# Side-chain replacements in a nanobody designed against a Sphingomonadales cupin domain

Target, a cupin domain-containing protein from Sphingomonadales: MVDVVTDVASFRADEAWGGKRIATFGDTRTDLLWTDKPFHWHTNSADEVFVVLNGRVDMRYRDAGLEKRVWLEAGDMMVIRQGEEHVATPDGEVRLLIVASPAEKED

Starting nanobody (VHH): QVQLAESGGGLVQAGGSLRLSCAASGRDFEFVTMGWFRQAPGKERDFVAGIFLPTGSTYYADSVKGRFTITRDNYKNTLYLQMDSLKPEDTAVYYCKGLLFGDDPEPGSSVWGQGTLVTVSS

Residues are numbered sequentially along each chain, without an antibody numbering scheme. At the site, the binder's CDR3 lies along target residues Asp14 to Arg21, and CDR1 also reaches Arg21. CDR2 meets the target's Leu33 and the stretch from Phe39 to Glu48, where a framework residue, the binder's Phe47, touches His40.

All structures and effects described here come from computational prediction, and binding has not been measured. Each round makes one replacement in the template, the best design so far, and is compared with it. A replacement is carried forward only where stated.

## Round 1: P105T

The binder's Pro105, in CDR3, has no lasting contact with the target. Replacing it with threonine is predicted to stabilize the complex, and P105T enters the template. Thr105 makes no steady contact either, so the contacts do not explain the gain. Removing the proline ring may let the loop settle more easily.

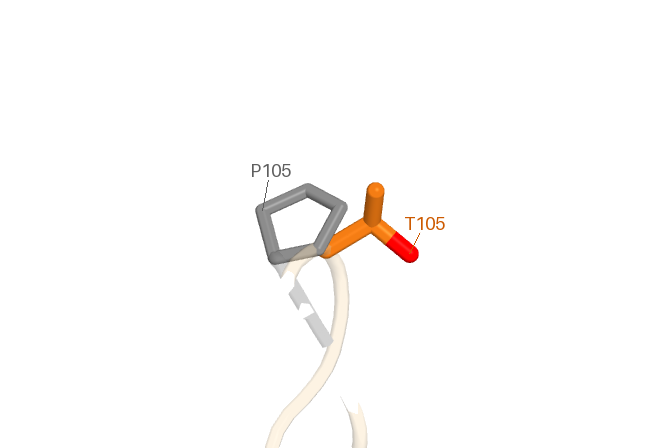
Position 105 in P105T, with the old side chain gray and the new one orange; target residues, blue in the close-ups, are too distant to appear here. These views use one predicted model apiece and draw its polar contacts as dashes; the text follows the consensus of the predictions, so the two can differ.

## Round 2: G108S

Gly108 of CDR3 only grazes the target's Asp14. With serine here, the complex is predicted to be more stable, and G108S joins P105T in the template. Ser108 rests against the target's Ala13, Gly18 and Gly19, shares a main-chain hydrogen bond with Asp14, and hydrogen-bonds to the backbone of Gly19. Glycines leave their backbone accessible, which probably suits a small hydroxyl-bearing partner.

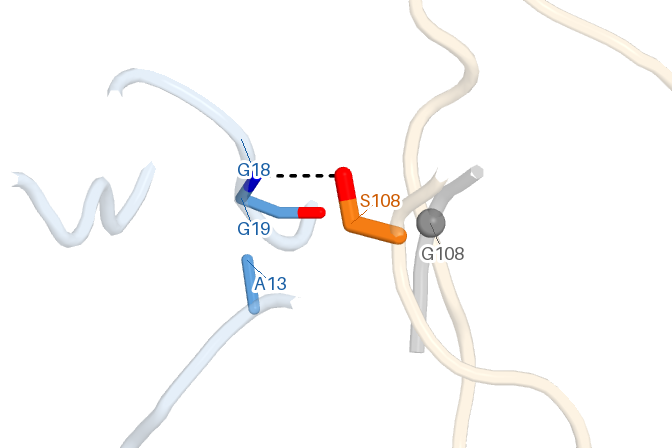
G108S beside target residues Ala13, Gly18 and Gly19.

## Round 3: P54G

Pro54 in CDR2 lightly touches the target's Arg29, Asp31, Ile98 and Ala100 to Pro102. Glycine is predicted to destabilize the complex greatly. Only the faint contacts with Ala100 to Pro102 remain, and the binder's Ser57 trades its hydrogen bond to the target's Ser45 backbone for one to Asn44. The ring may both fill space and hold the loop in shape.

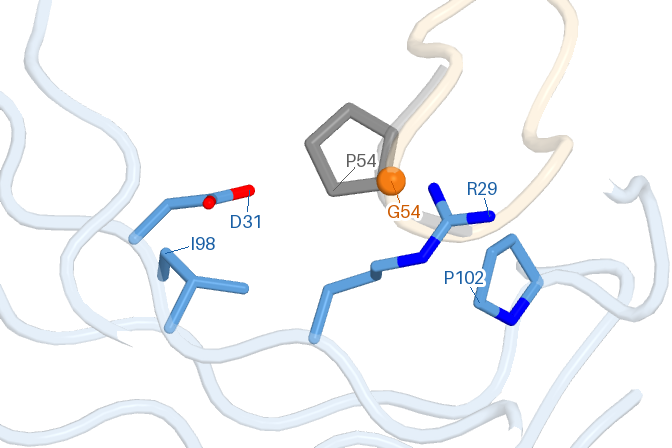
P54G with target residues Arg29, Asp31, Ile98 and Pro102.

## Round 4: S57K

In the template, Ser57 of CDR2 lies against the target's His42 and hydrogen-bonds to the Ser45 backbone. A large predicted destabilization follows its replacement by lysine. Lys57 forms a salt bridge with the target's Glu48, hydrogen-bonds to His42 and His86, and touches Asn44. However, the Ser45 bond is gone and the binder's Phe47 leaves His40, suggesting that the long side chain fits only by disturbing its surroundings.

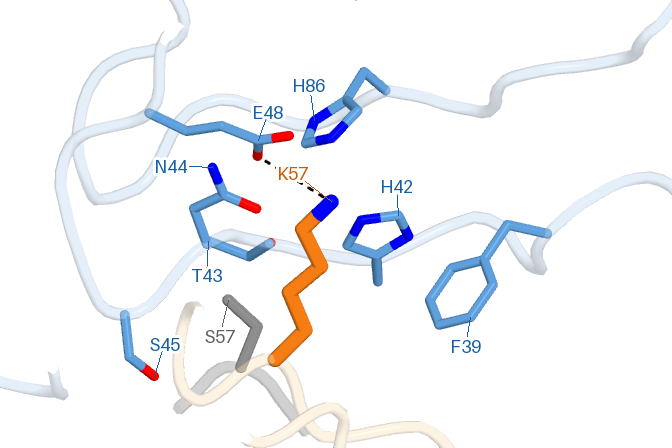
S57K among target residues including His42, Asn44, Ser45, Glu48 and His86.

## Round 5: L99K

The CDR3 residue Leu99 sits against the target's Glu15 and Gly18. Lysine in its place is predicted to destabilize the complex severely. Lys99 forms a salt bridge with Glu15 and a hydrogen bond to the Ala16 backbone, but loses Gly18, while the binder's Ser108 loses Ala13. Leucine's nonpolar cover seems more valuable than an ion pair, which carries the cost of stripping water from both charges.

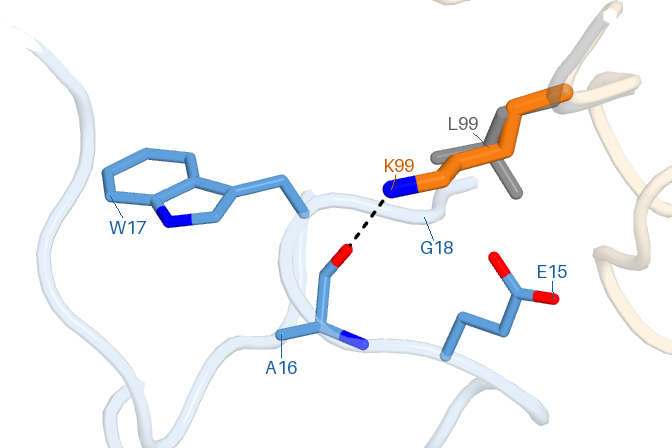
L99K with target residues Glu15 to Gly18.

## Round 6: S57M

Methionine replaces the binder's Ser57, the partner of target His42 and the Ser45 backbone. The modelled complex is far less stable. Met57 touches the target's Phe39 and His42 but cannot reproduce the hydroxyl's hydrogen bond. Since both charged and uncharged long side chains fare badly, serine's size or its hydroxyl probably matters.

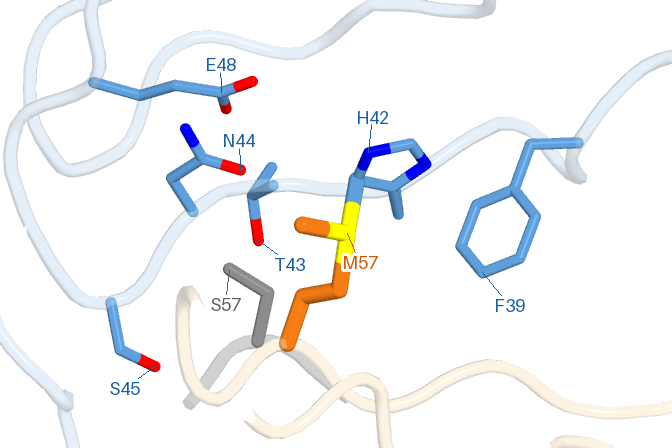
S57M near target residues Phe39, His42 to Ser45, and Glu48.

## Round 7: S57L

Here the binder's Ser57 and its contacts with target His42 and Ser45 give way to leucine. This is predicted to destabilize the complex strongly. The prediction settles on no reliable binding arrangement, so new contacts cannot be assigned. Poor tolerance of bulk would fit the earlier replacements at this position.

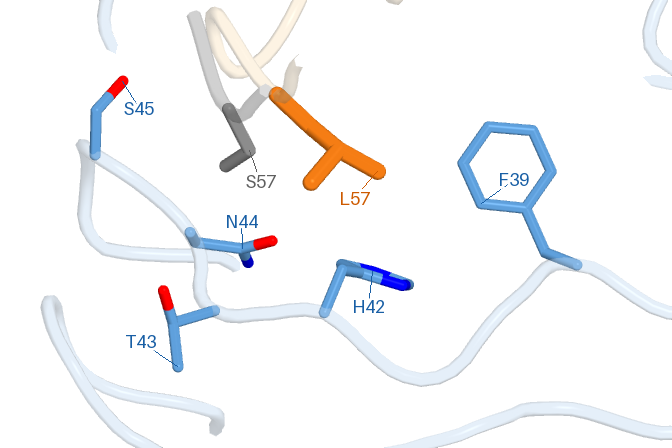
S57L with target residues Phe39 and His42 to Ser45.

## Round 8: T33Y

Thr33 in CDR1 just brushes the target's Phe39. Tyrosine is predicted to destabilize the complex. Tyr33 reaches the target's Glu15 with a hydrogen bond, but the binder's Lys97, Leu99 and Ser110 already engage that residue. The ring may crowd them, although the contacts give no clear cause.

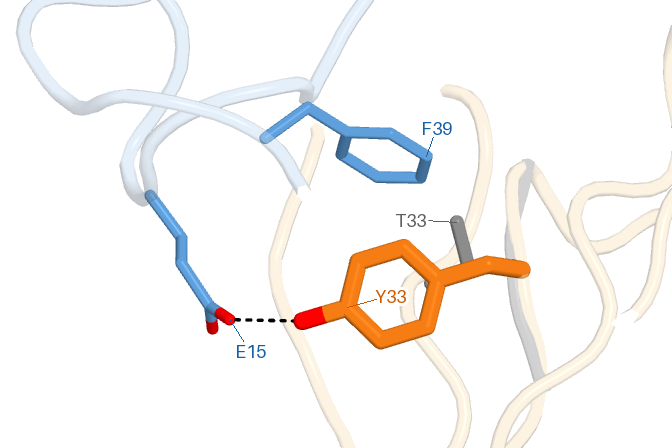
T33Y with target residues Glu15 and Phe39.

## Round 9: S110A

The hydroxyl of Ser110, in CDR3, hydrogen-bonds to the target's Glu15. Alanine leaves predicted stability essentially unchanged, and the template keeps serine. Ala110 scarcely reaches Glu15, and the binder's Leu99 also loses its contact with that residue. The hydrogen bond appears dispensable, perhaps because water can replace it.

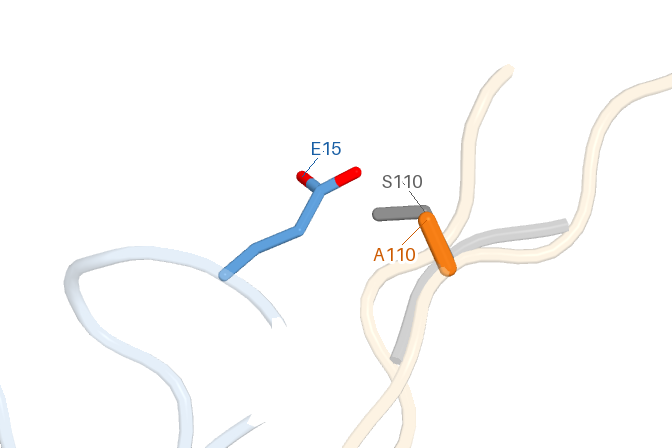
S110A beside the target's Glu15.

## Round 10: Y59W

Tyr59 of CDR2 lies against the target's Phe39, His40 and His42. For tryptophan, the prediction is a major destabilization. Trp59 keeps Phe39 and His40 and adds a hydrogen bond to the latter, but loses His42. The binder's Phe47 also parts from His40, and Ser57 from the Ser45 backbone. The larger ring probably fits this aromatic patch poorly.

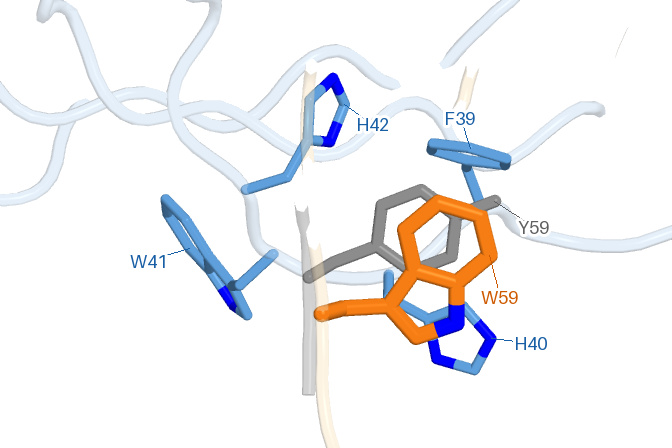
Y59W against target residues Phe39 to His42.

## Round 11: G102I

Gly102 in CDR3 shares a main-chain hydrogen bond with the target's Gly19. Isoleucine here is predicted to destabilize the complex sharply. Ile102 keeps that bond and contacts the target's Phe11, Ala13 and Gly19, but the binder's Ser108 loses Ala13, Gly18 and its bond to Asp14. The new side chain apparently competes for the space Ser108 occupies.

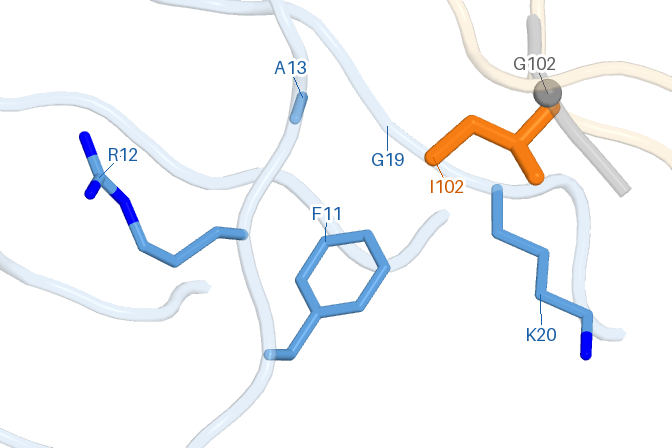
G102I with target residues Phe11 to Ala13, Gly19 and Lys20.

## Round 12: T58K

The CDR2 residue Thr58 makes only glancing contact with the target's His42. Lysine has no appreciable effect on predicted stability and is not carried forward. Lys58 skims His42 and the target's C-terminal Asp107 without forming a salt bridge, consistent with a position at the rim of the interface.

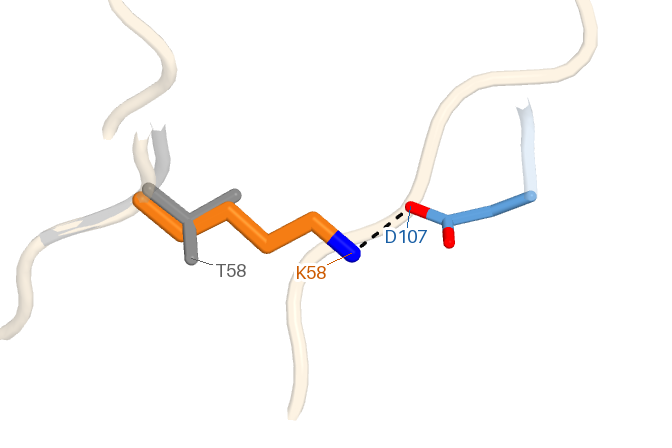
T58K and the target's Asp107.

## Round 13: E30Y

Glu30 in CDR1 forms a salt bridge with the target's Arg21. Changing it to tyrosine is predicted to destabilize the complex. Tyr30 hardly touches the arginine, and some CDR2 hydrogen bonds rearrange. Loss of the complementary charge is the simplest explanation.

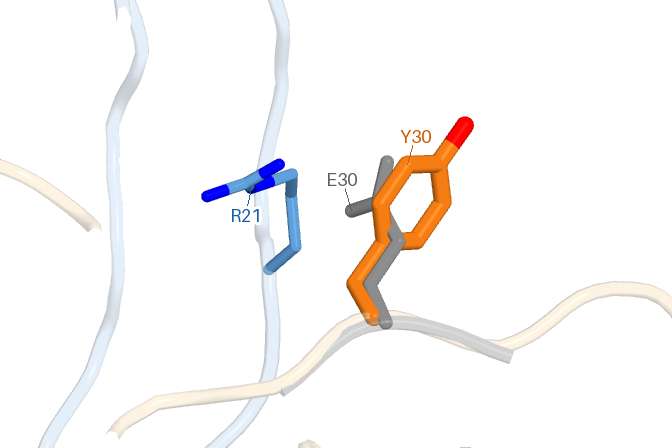
E30Y beside the target's Arg21.

## Round 14: S57R

Arginine takes the place of the binder's Ser57, which contacts target His42 and the Ser45 backbone. The complex is predicted to be much less stable. No dependable arrangement of the two chains emerges, so contacts cannot be interpreted. Every replacement tried here is larger than serine and lacks its hydroxyl, leaving those two possible causes unseparated.

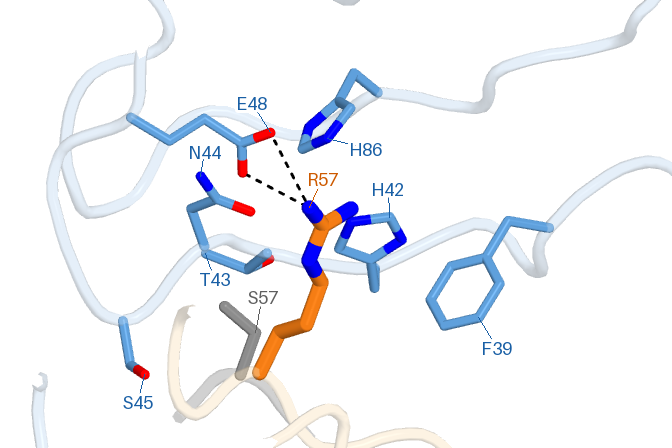
S57R among target residues including His42, Ser45, Glu48 and His86.

## Round 15: E30D

Aspartate shortens the binder's Glu30, the salt-bridge partner of target Arg21, by one methylene group. Predicted stability stays about level, and glutamate remains in the template. Asp30 preserves the salt bridge. Together with E30Y, this suggests that the negative charge matters more than the exact reach.

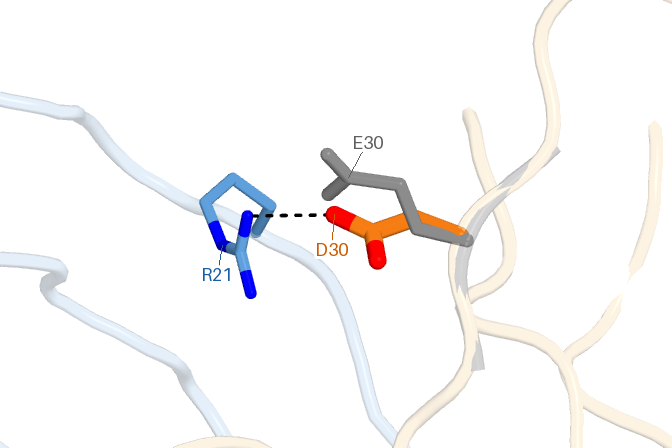
E30D beside the target's Arg21.

## Round 16: Y59A

Alanine removes the ring of the binder's Tyr59, which touches the target's Phe39, His40 and His42. The predicted result is a large destabilization. Ala59 contacts only the target's Trp41, and the binder's Ser57 loses its bond to Ser45. Both alanine and tryptophan forfeit His42, so a ring of tyrosine's dimensions seems best matched to the patch.

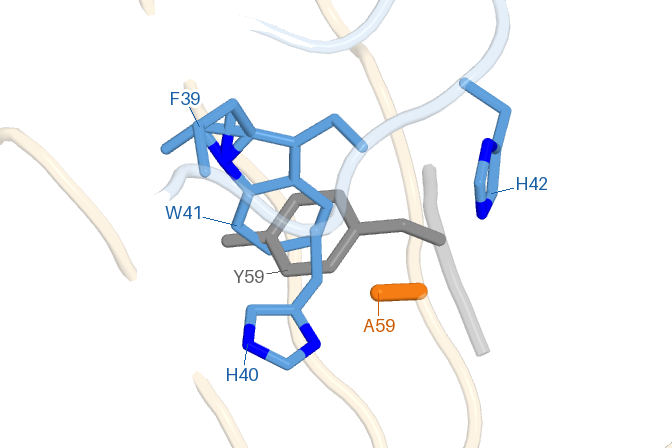
Y59A with target residues Phe39 to His42.

## Round 17: K97Y

Lys97, at the base of CDR3, forms a salt bridge with the target's Glu15. Tyrosine is predicted to lower the stability of the complex. Tyr97 hydrogen-bonds to Glu15, while the binder's Leu99 loses contact with it and CDR2 hydrogen bonds shift. A neutral hydroxyl is probably a poor substitute for the positive charge.

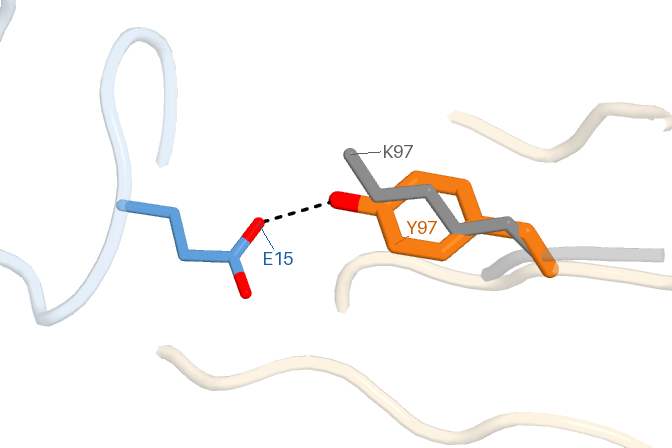
K97Y beside the target's Glu15.

## Round 18: S108D

The binder's Ser108 touches the target's Ala13, Gly18 and Gly19 and bonds to the backbones of Asp14 and Gly19. Aspartate is predicted to destabilize the complex heavily. Asp108 touches Ala13 and Asp14 and hydrogen-bonds to the Asp14 and Glu15 backbones, but leaves both glycines. The binder's Ser109 also loses contact with Asp14. Repulsion between Asp108 and the nearby Asp14 likely adds to a poorer fit.

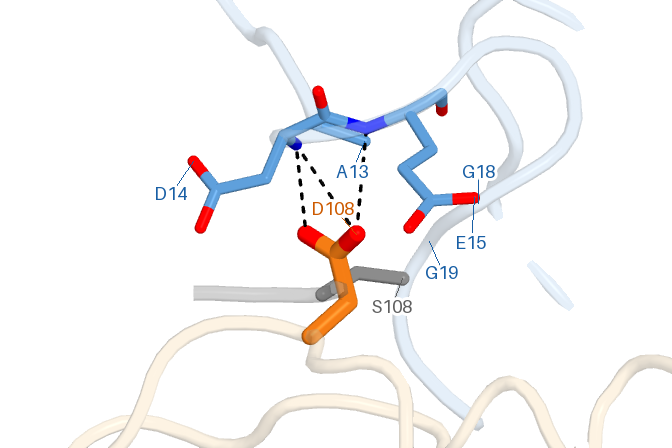
S108D with target residues Ala13 to Glu15, Gly18 and Gly19.

## Round 19: S108T

Threonine adds a methyl group to the binder's Ser108, which sits among target Ala13, Asp14, Gly18 and Gly19. Predicted stability falls steeply. Thr108 retains Ala13, Gly18 and the hydrogen bond to Gly19, but loses its close fit against Gly19 and the main-chain bond to Asp14. The binder's Ser109 again leaves Asp14. The space seems to suit serine, with little room for branching.

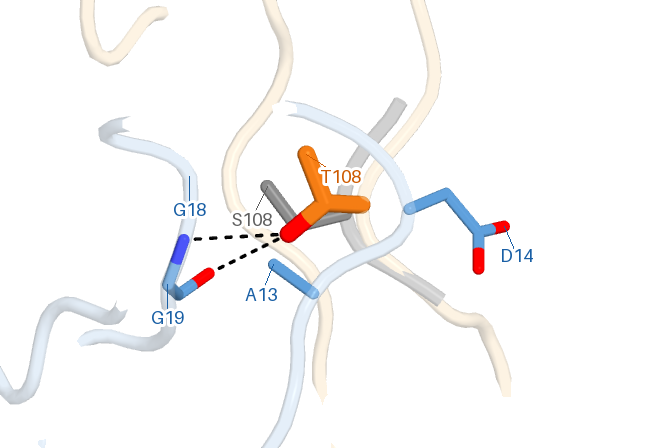
S108T with target residues Ala13, Asp14, Gly18 and Gly19.

## The design with P105T and G108S

The best design overall carries P105T and G108S: QVQLAESGGGLVQAGGSLRLSCAASGRDFEFVTMGWFRQAPGKERDFVAGIFLPTGSTYYADSVKGRFTITRDNYKNTLYLQMDSLKPEDTAVYYCKGLLFGDDTEPSSSVWGQGTLVTVSS

Its complex is predicted to be far more stable than the starting one, and its interface is modelled with confidence. Besides the contacts of Ser108, it gains a salt bridge from the binder's Asp104 to the target's Lys20 and a contact from Ser109 to the target's Asp14. Neither can be assigned to one replacement alone.

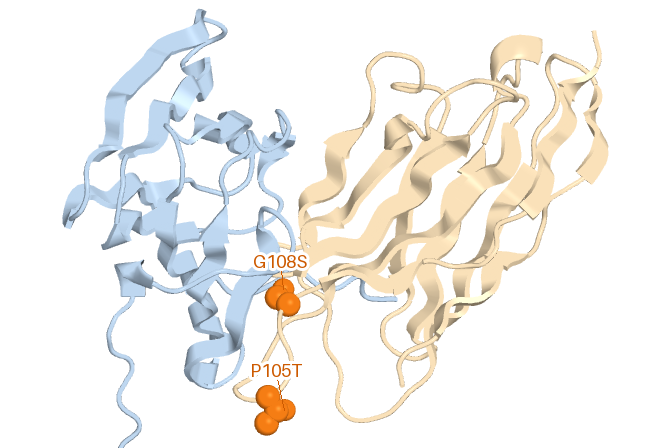
The final complex, with the target pale blue, the binder pale orange and the side chains that differ from the start shown as orange spheres.

## What the target wants from a binder

Along the target's Ala13 to Arg21, the predictions favor a closely fitted CDR3: serine at binder position 108, glycine at 102 and nonpolar leucine at 99. Threonine is preferred to proline at 105, for reasons the contacts leave open. A positive charge at 97 suits the target's Glu15, and either acidic residue at 30 suits Arg21.

In CDR2, the predictions favor proline at 54, small polar serine at 57 and tyrosine at 59, against the target's Phe39, His40 and His42. Binder positions 58 and 110 tolerate the replacements tried. Phe47, Phe52 and Phe101 also make contacts, but their importance is untested.

The predictions argue against added bulk at binder positions 33, 57, 102 and 108, and against an acidic side chain at 108, beside the target's Asp14. They also disfavor new salt bridges that come at the expense of existing close contacts, as with lysine at 57 or 99.